Side-chain replacements in a minibinder against O-acetyl-ADP-ribose deacetylase

The target was a bacterial O-acetyl-ADP-ribose deacetylase.

Target sequence: MAAPTVELVAGDLLKQPVDVIVNSWNRNFIPWWLLLPQGVSGAIKRHAGTAPFRELSRAGIMPLGSAVLTSAGRLHFRGIIHVAGINLCWLASEYSIRQSTRNAVQLAVQQGFCSMGIPLIGAGSGGFPAERARLLILDELAQLKLKSPILVKVVTFAPEK

Starting binder sequence: MSESEKELLKDAVTEVLMFFLRRNGIDSVTPEEIRAGMDEDDENFEIALRNALAILAEEAAQQ

The two are predicted to dock like this:
Amino acid sequence: MAAPTVELVAGDLLKQPVDVIVNSWNRNFIPWWLLLPQGVSGAIKRHAGTAPFRELSRAGIMPLGSAVLTSAGRLHFRGIIHVAGINLCWLASEYSIRQSTRNAVQLAVQQGFCSMGIPLIGAGSGGFPAERARLLILDELAQLKLKSPILVKVVTFAPEK
Amino acid sequence: MSESEKELLKDAVTEVLMFFLRRNGIDSVTPEEIRAGMDEDDENFEIALRNALAILAEEAAQQ
């Protein structure tokens, strides 16, 4: 049983050479055919297309902090893990950030993925301070005891360059 | 359910979804976009209805 290997990356989540990426999602309240606002989920939808979100619609409303795996659509990842990181009022919390992180990594290990990219869950549209979200994610990752090794890239947005 | 009742329900679903989106700062979606998906496919209507009902249930629980 081991903690994941963690790497801090400033860059574009969608360009990381990993098996799977995490979508910082809501509790799945938005119908799949709607174009999402800015941020990680919008970028994923624009580049992956609607197929992952059609798949996600079949999961129904997600409990806060839960994780669901879909295909990556037009992206060349092995999948996308969507986490319910914000509540009905579009707010993240320490609970939702920790549970989303834990559940996403555990699902990735369960599915046999060896690497994953994770954004700052709860930051941005979730209203949670980015530095604090990062610390919560890193702390939760350090506490995990996993049956197999995985590289987790914690990716902070860095425009161009 | 009659076609006229279904149309009224789609309007209501649209309003619930617009309420949720606007409250959460999502201004890029129009009622016409929400409605178009529901009109295209009954499965989409079921999805939107499920989502609207979940929003309303969560709002009621927070009162």

All structures and effects on binding described here were predicted from computer-generated complexes, not measured.

1. G37A added a methyl group in binder helix 2, where glycine only grazed target W33. The mutant underperformed in silico against the starting design, which remained the template (the best design so far). It could not be placed reliably on the target. Space beside the target tryptophan may have been limited.

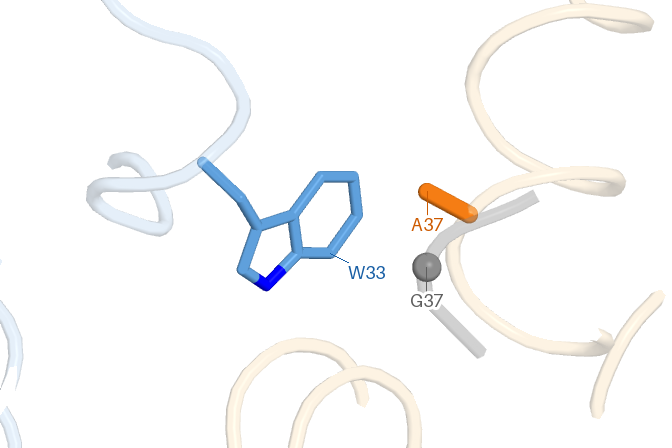
G37A beside target W33, with the old side chain in gray, the new one in orange and target residues in blue. Dashes in these pictures mark polar contacts in a single prediction; the discussion ignores those that don't recur across predictions.

2. L17Q, E33W and M38L were combined. Binder L17 had rested on target P31, while the E33 backbone hydrogen-bonded to target W33 and M38 lay against it. Predicted binding was essentially unchanged, and the template was retained. All these contacts survived, and the new tryptophan reached target L34. Added packing on target R58 and I61 may have been offset by losses elsewhere, including binder F20 leaving target L88 and W90.

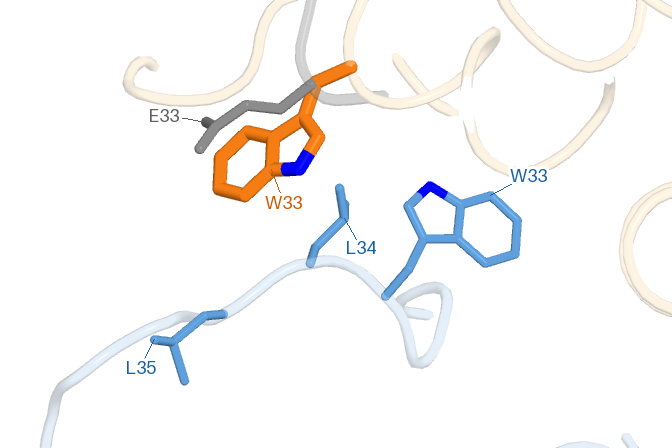
E33W with target W33, L34 and L35.

3. F20V, M38N and I47H altered one residue in each binder helix. F20 had nestled among target F29, I30, L88 and W90, M38 had touched target W33, and I47 had met target S57. A large predicted loss followed, with no dependable model of the complex. Shrinking the aromatic residue and making two others polar probably removed hydrophobic contact, although their effects could not be separated.

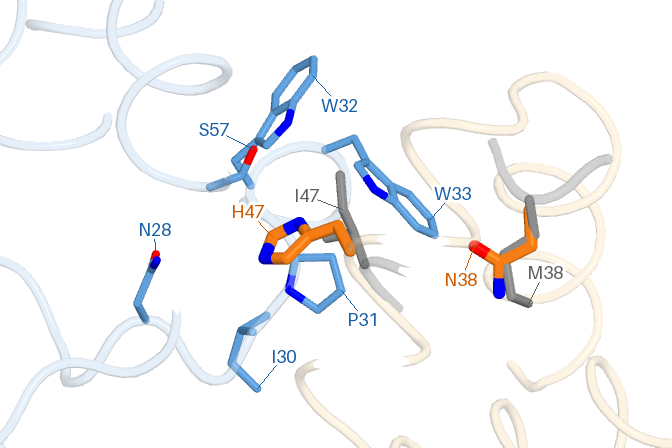
I47H and M38N near target P31, W32, W33 and S57.

4. F20Y added a hydroxyl to the helix 1 ring that contacted target F29, I30, L88 and W90. This mutant outperformed the template in silico and replaced it. Tyrosine still lay against target F29, I30 and L88, and now hydrogen-bonded to target W90 and the L88 backbone. The site appeared to suit a ring that could fill the hydrophobic patch and also reach polar groups at its rim.

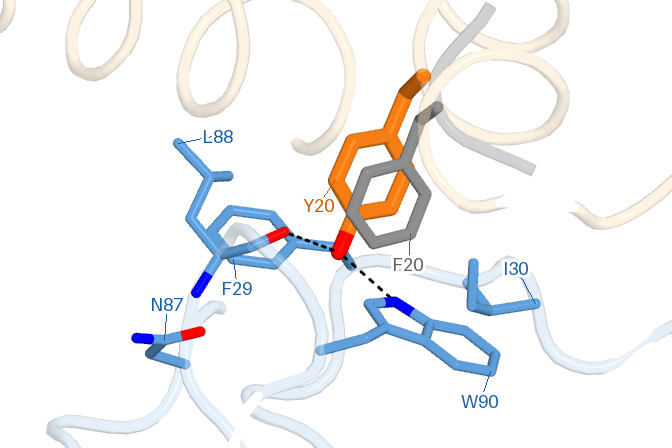
F20Y among target F29, I30, L88 and W90.

5. G37V, N44L and E58D were introduced together. Binder G37 had skimmed target W33, N44 had hydrogen-bonded to target W32 and touched both tryptophans, and E58 had formed a salt bridge with target R27. The mutant underperformed severely in silico, and its binding mode was unresolved. Crowding at position 37, removal of the amide and shortening of the acid were all plausible causes.

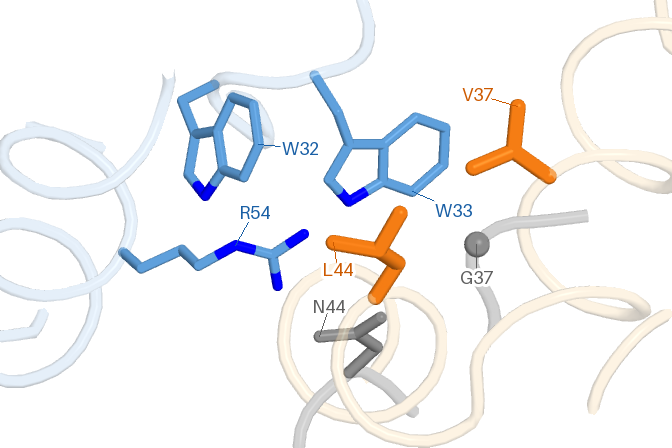
N44L and G37V near target W32 and W33.

6. G37D placed a carboxylate where the binder's glycine had lightly brushed target W33. The predicted loss was large, and no trustworthy complex emerged. As with alanine, the side chain may have lacked room, with the added cost of holding a charge against an aromatic surface.

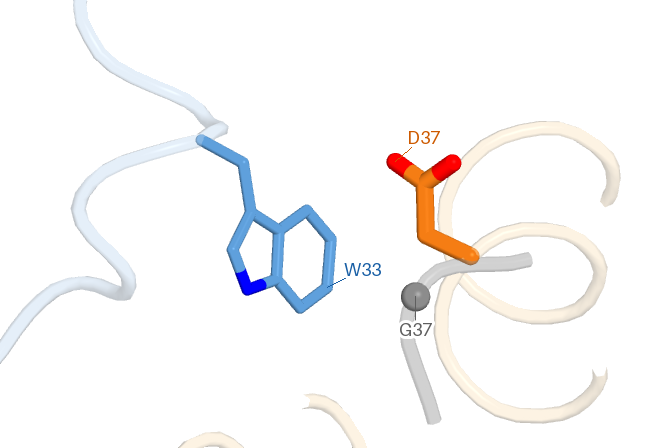
G37D next to target W33.

7. S28T in the binder's first loop accompanied A48N and R50H in helix 3. S28 had made only marginal contact with target P37, A48 had faced target W33, and R50 had touched target G60 and hydrogen-bonded to the target S57 backbone. The combination fell far below the template in silico and had no well-defined position on the target. Asparagine may have crowded the tryptophan, or histidine may have lacked arginine's reach.

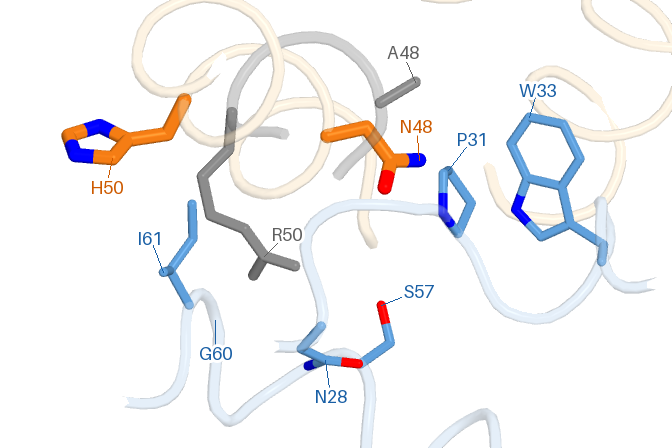
R50H and A48N near target W33, S57 and G60.

8. A54V enlarged a helix 3 residue that sat against target I61. The result was a predicted loss. Valine touched target F29 as well as I61, but binder I47 parted from target S57, and binder R50 from target G60. The branched side chain may have nudged the helix away, costing more than its own new contact supplied.

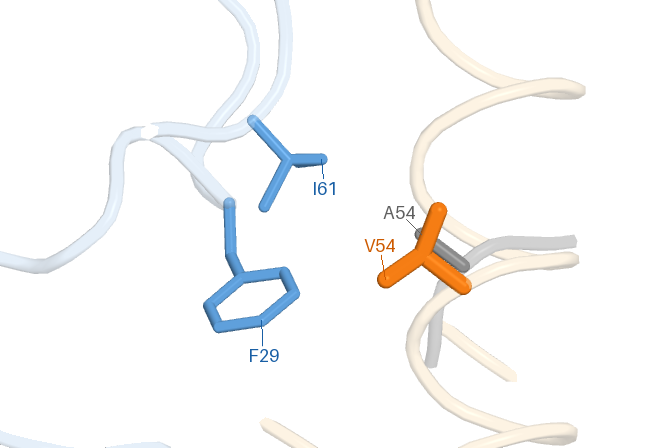
A54V with target F29 and I61.

9. E58D, this time alone, shortened the binder acid paired with target R27. It underperformed in silico, and its placement was uncertain. Because the charge was preserved, the likely explanation was that the salt bridge needed the extra length of glutamate.

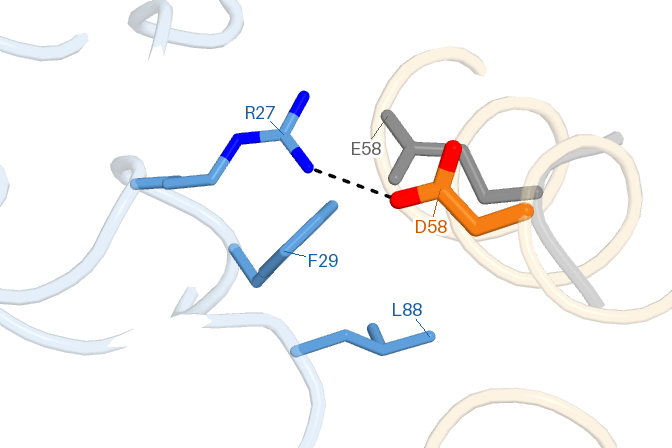
E58D near target R27, F29 and L88.

10. I34V, R50S and I55V each shortened a binder side chain. I34 had contacted target L34 and made a backbone hydrogen bond to target W33, R50 had engaged target S57 and G60, and I55 had leaned on target F29. Together they produced a predicted loss. Both valines kept their partners, and binder A54 and E58 picked up packing contacts, but S50 had no lasting hold on the target. The missing arginine contacts or the reduced hydrophobic bulk could have been responsible.

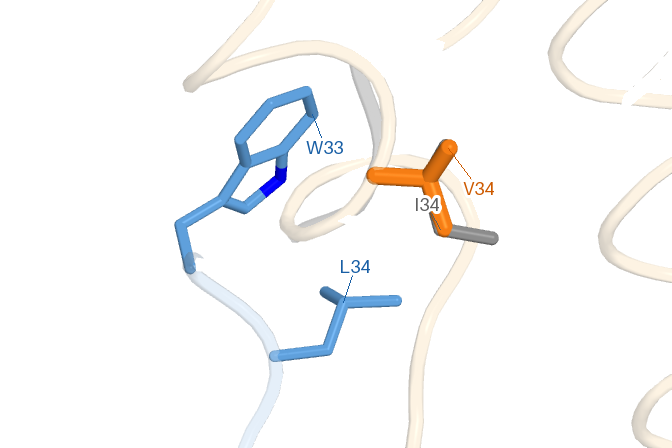
I34V with target W33 and L34.

11. E43K reversed the charge of a helix 3 residue that formed a salt bridge with target R58. The mutant performed on a par with the template in silico and was not adopted. Lysine found no stable partner, and binder I47 lost contact with target S57. This salt bridge apparently contributed little, perhaps because it was exposed to water.

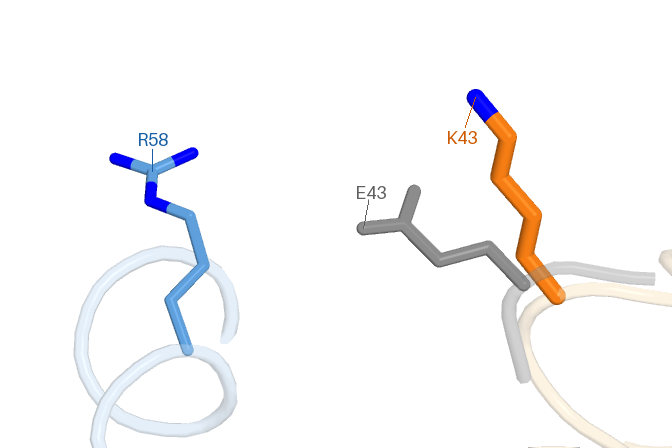
E43K opposite target R58.

12. M38D, E43Q and I55N replaced binder residues that had contacted target W33, R58 and F29, respectively. The predicted loss was severe, and modelling gave no convincing bound arrangement. Since position 43 had tolerated a charge reversal, the polar groups introduced against the two target rings were the more likely causes.

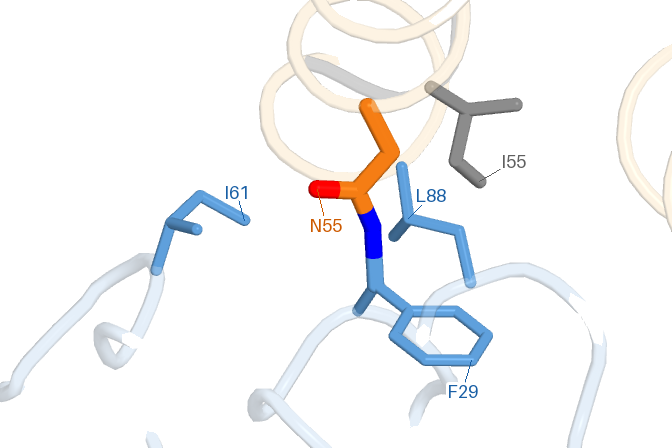
I55N near target F29, I61 and L88.

13. E58R exchanged the binder's acidic partner of target R27 for a basic residue. The mutant underperformed by a wide margin in silico and could not be positioned with confidence. Repulsion between the arginines probably took the place of attraction. Together with E58D, this suggested that both charge and reach mattered here.

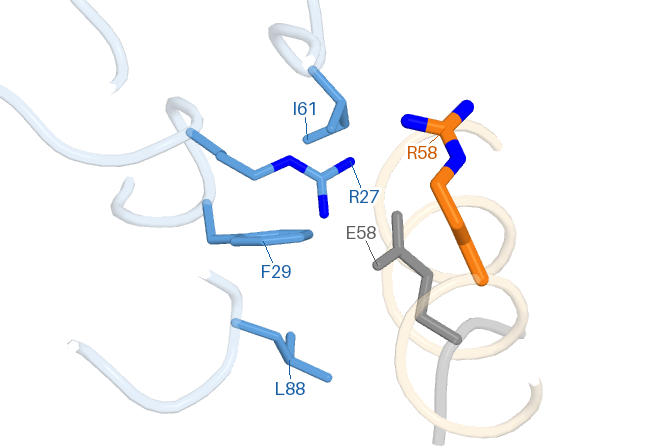
E58R, laid onto the template's pose, near target R27, F29, I61 and L88.

14. L17Y, E32A and M38L were applied together. Binder L17 had contacted target P31, M38 had contacted target W33, and E32 had no persistent partner. A predicted gain made this mutant the new template. Y17 stayed on target P31 and added a hydrogen bond to the target F29 backbone, L38 remained on target W33, and A32 stayed clear of the target. Binder N51 and I55 gained packing on target I61 and L88, respectively, while A48 and R50 lost contacts. The new hydrogen bond offered a plausible explanation, but no replacement in this set was tested alone.

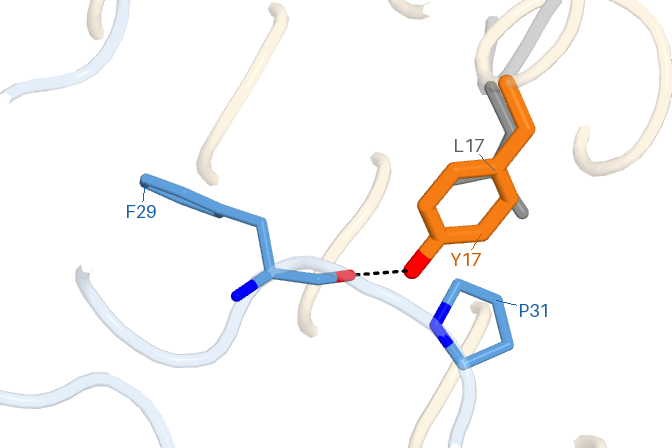
L17Y with target F29 and P31.

15. N24L made a helix 1 residue hydrophobic where it lay against target C89 and W90. The mutant underperformed the template in silico. Leucine touched the same residues, while binder I55 lost target L88 and binder E43 gained packing on target R58. These small shifts did not clearly explain the result.

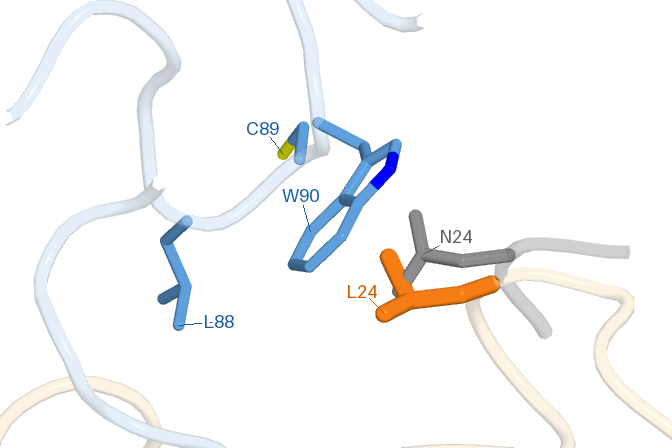
N24L near target L88, C89 and W90.

16. I55W put a large aromatic group in helix 3, where isoleucine had touched target F29 and L88. It outperformed the template in silico and was carried forward. Tryptophan contacted only target F29, which binder N51 now also packed against. Binder E43 gained packing on target R58, and binder N24 left target W90. The broad indole probably covered the target phenylalanine more effectively, consistent with the predicted losses in mutants carrying valine or asparagine here.

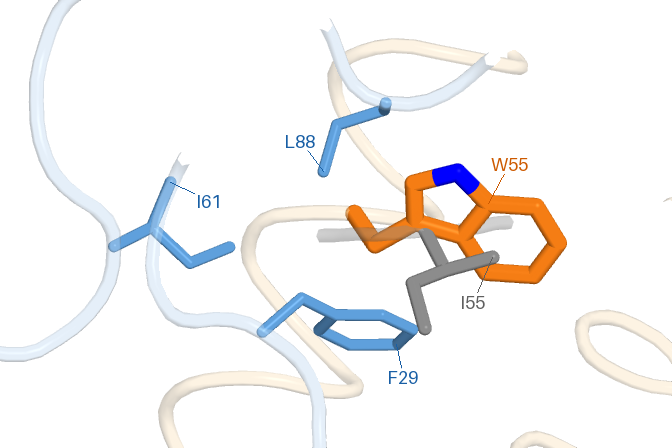
I55W with target F29, I61 and L88.

17. G37A was combined with N44I and I47N. Binder G37 had bordered target W33, N44 had hydrogen-bonded to target W32 and touched both tryptophans, and I47 had spanned target S57 and R58. The outcome was a large predicted loss. A37 and I44 both pressed on target W33, but position 44 lost target W32, and N47 retained only target S57. Despite new contacts elsewhere, the backbone hydrogen bonds from binder E33 and I34 to target W33 disappeared. Added bulk may have displaced helix 2, in keeping with the other position 37 mutants, although the three effects were not separable.

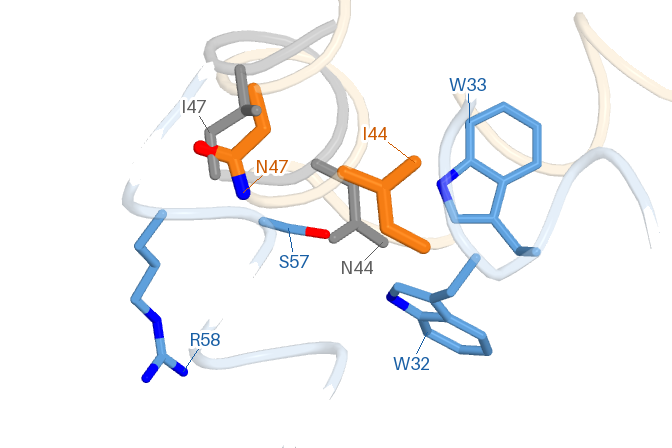
N44I and I47N near target W32, W33, S57 and R58.

18. Y20W, E33L and N51M changed three hydrogen-bonding binder residues. Y20 had bonded to target L88 and W90, the E33 backbone to target W33, and N51 to the target I61 backbone. The mutant underperformed in silico. W20 kept the bond to target L88 but not to W90, and L33 kept its backbone bond while taking over contact with target L34 from binder I34. M51 spread across target F29, S57, G60 and I61 without a hydrogen bond. Extra hydrophobic contact seemingly failed to compensate for the lost polar interactions.

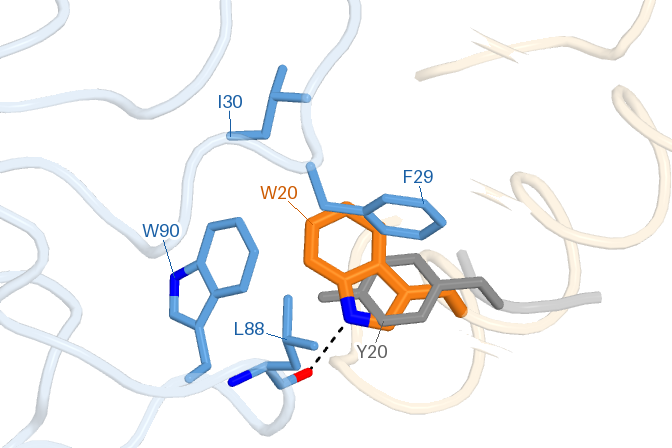
Y20W among target F29, I30, L88 and W90.

The best design overall was mutant 16, which carried L17Y, F20Y, E32A, M38L and I55W. It far outperformed the starting design in silico, and its interface was modelled with confidence.

Final binder sequence: MSESEKELLKDAVTEVYMFYLRRNGIDSVTPAEIRAGLDEDDENFEIALRNALAWLAEEAAQQ

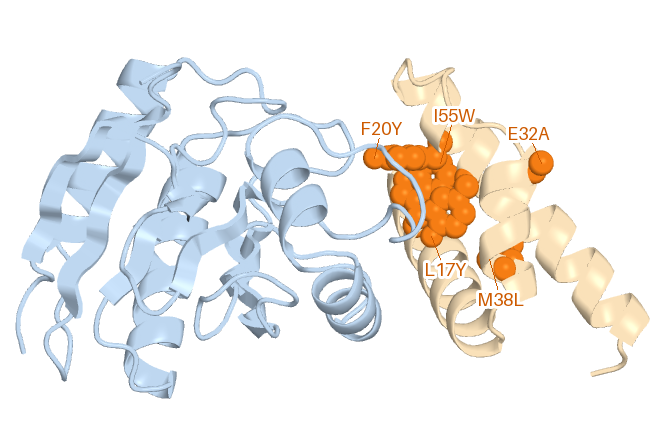
The final complex, with the target in pale blue, the binder in pale orange and side chains that differ from the start as orange spheres.

The predictions favored a binder that covered the target's hydrophobic loop residues, especially F29, W33 and W90, while hydrogen-bonding to the nearby backbone. Single replacements supported tyrosine at binder position 20, tryptophan at 55 against target F29, and glutamate at 58 opposite target R27. They also favored keeping glycine at 37, alanine at 54 and asparagine at 24. Evidence from combined replacements, and therefore weaker, supported tyrosine at 17, hydrophobic side chains at 38 and 47, and hydrogen-bonding asparagines at 44 and 51. The charge at position 43 mattered little. The predictions disfavored adding a side chain at 37, branching at 54, shortening or reversing the acid at 58, and combinations that put polar groups at 38 or 55 against the target's aromatic rings.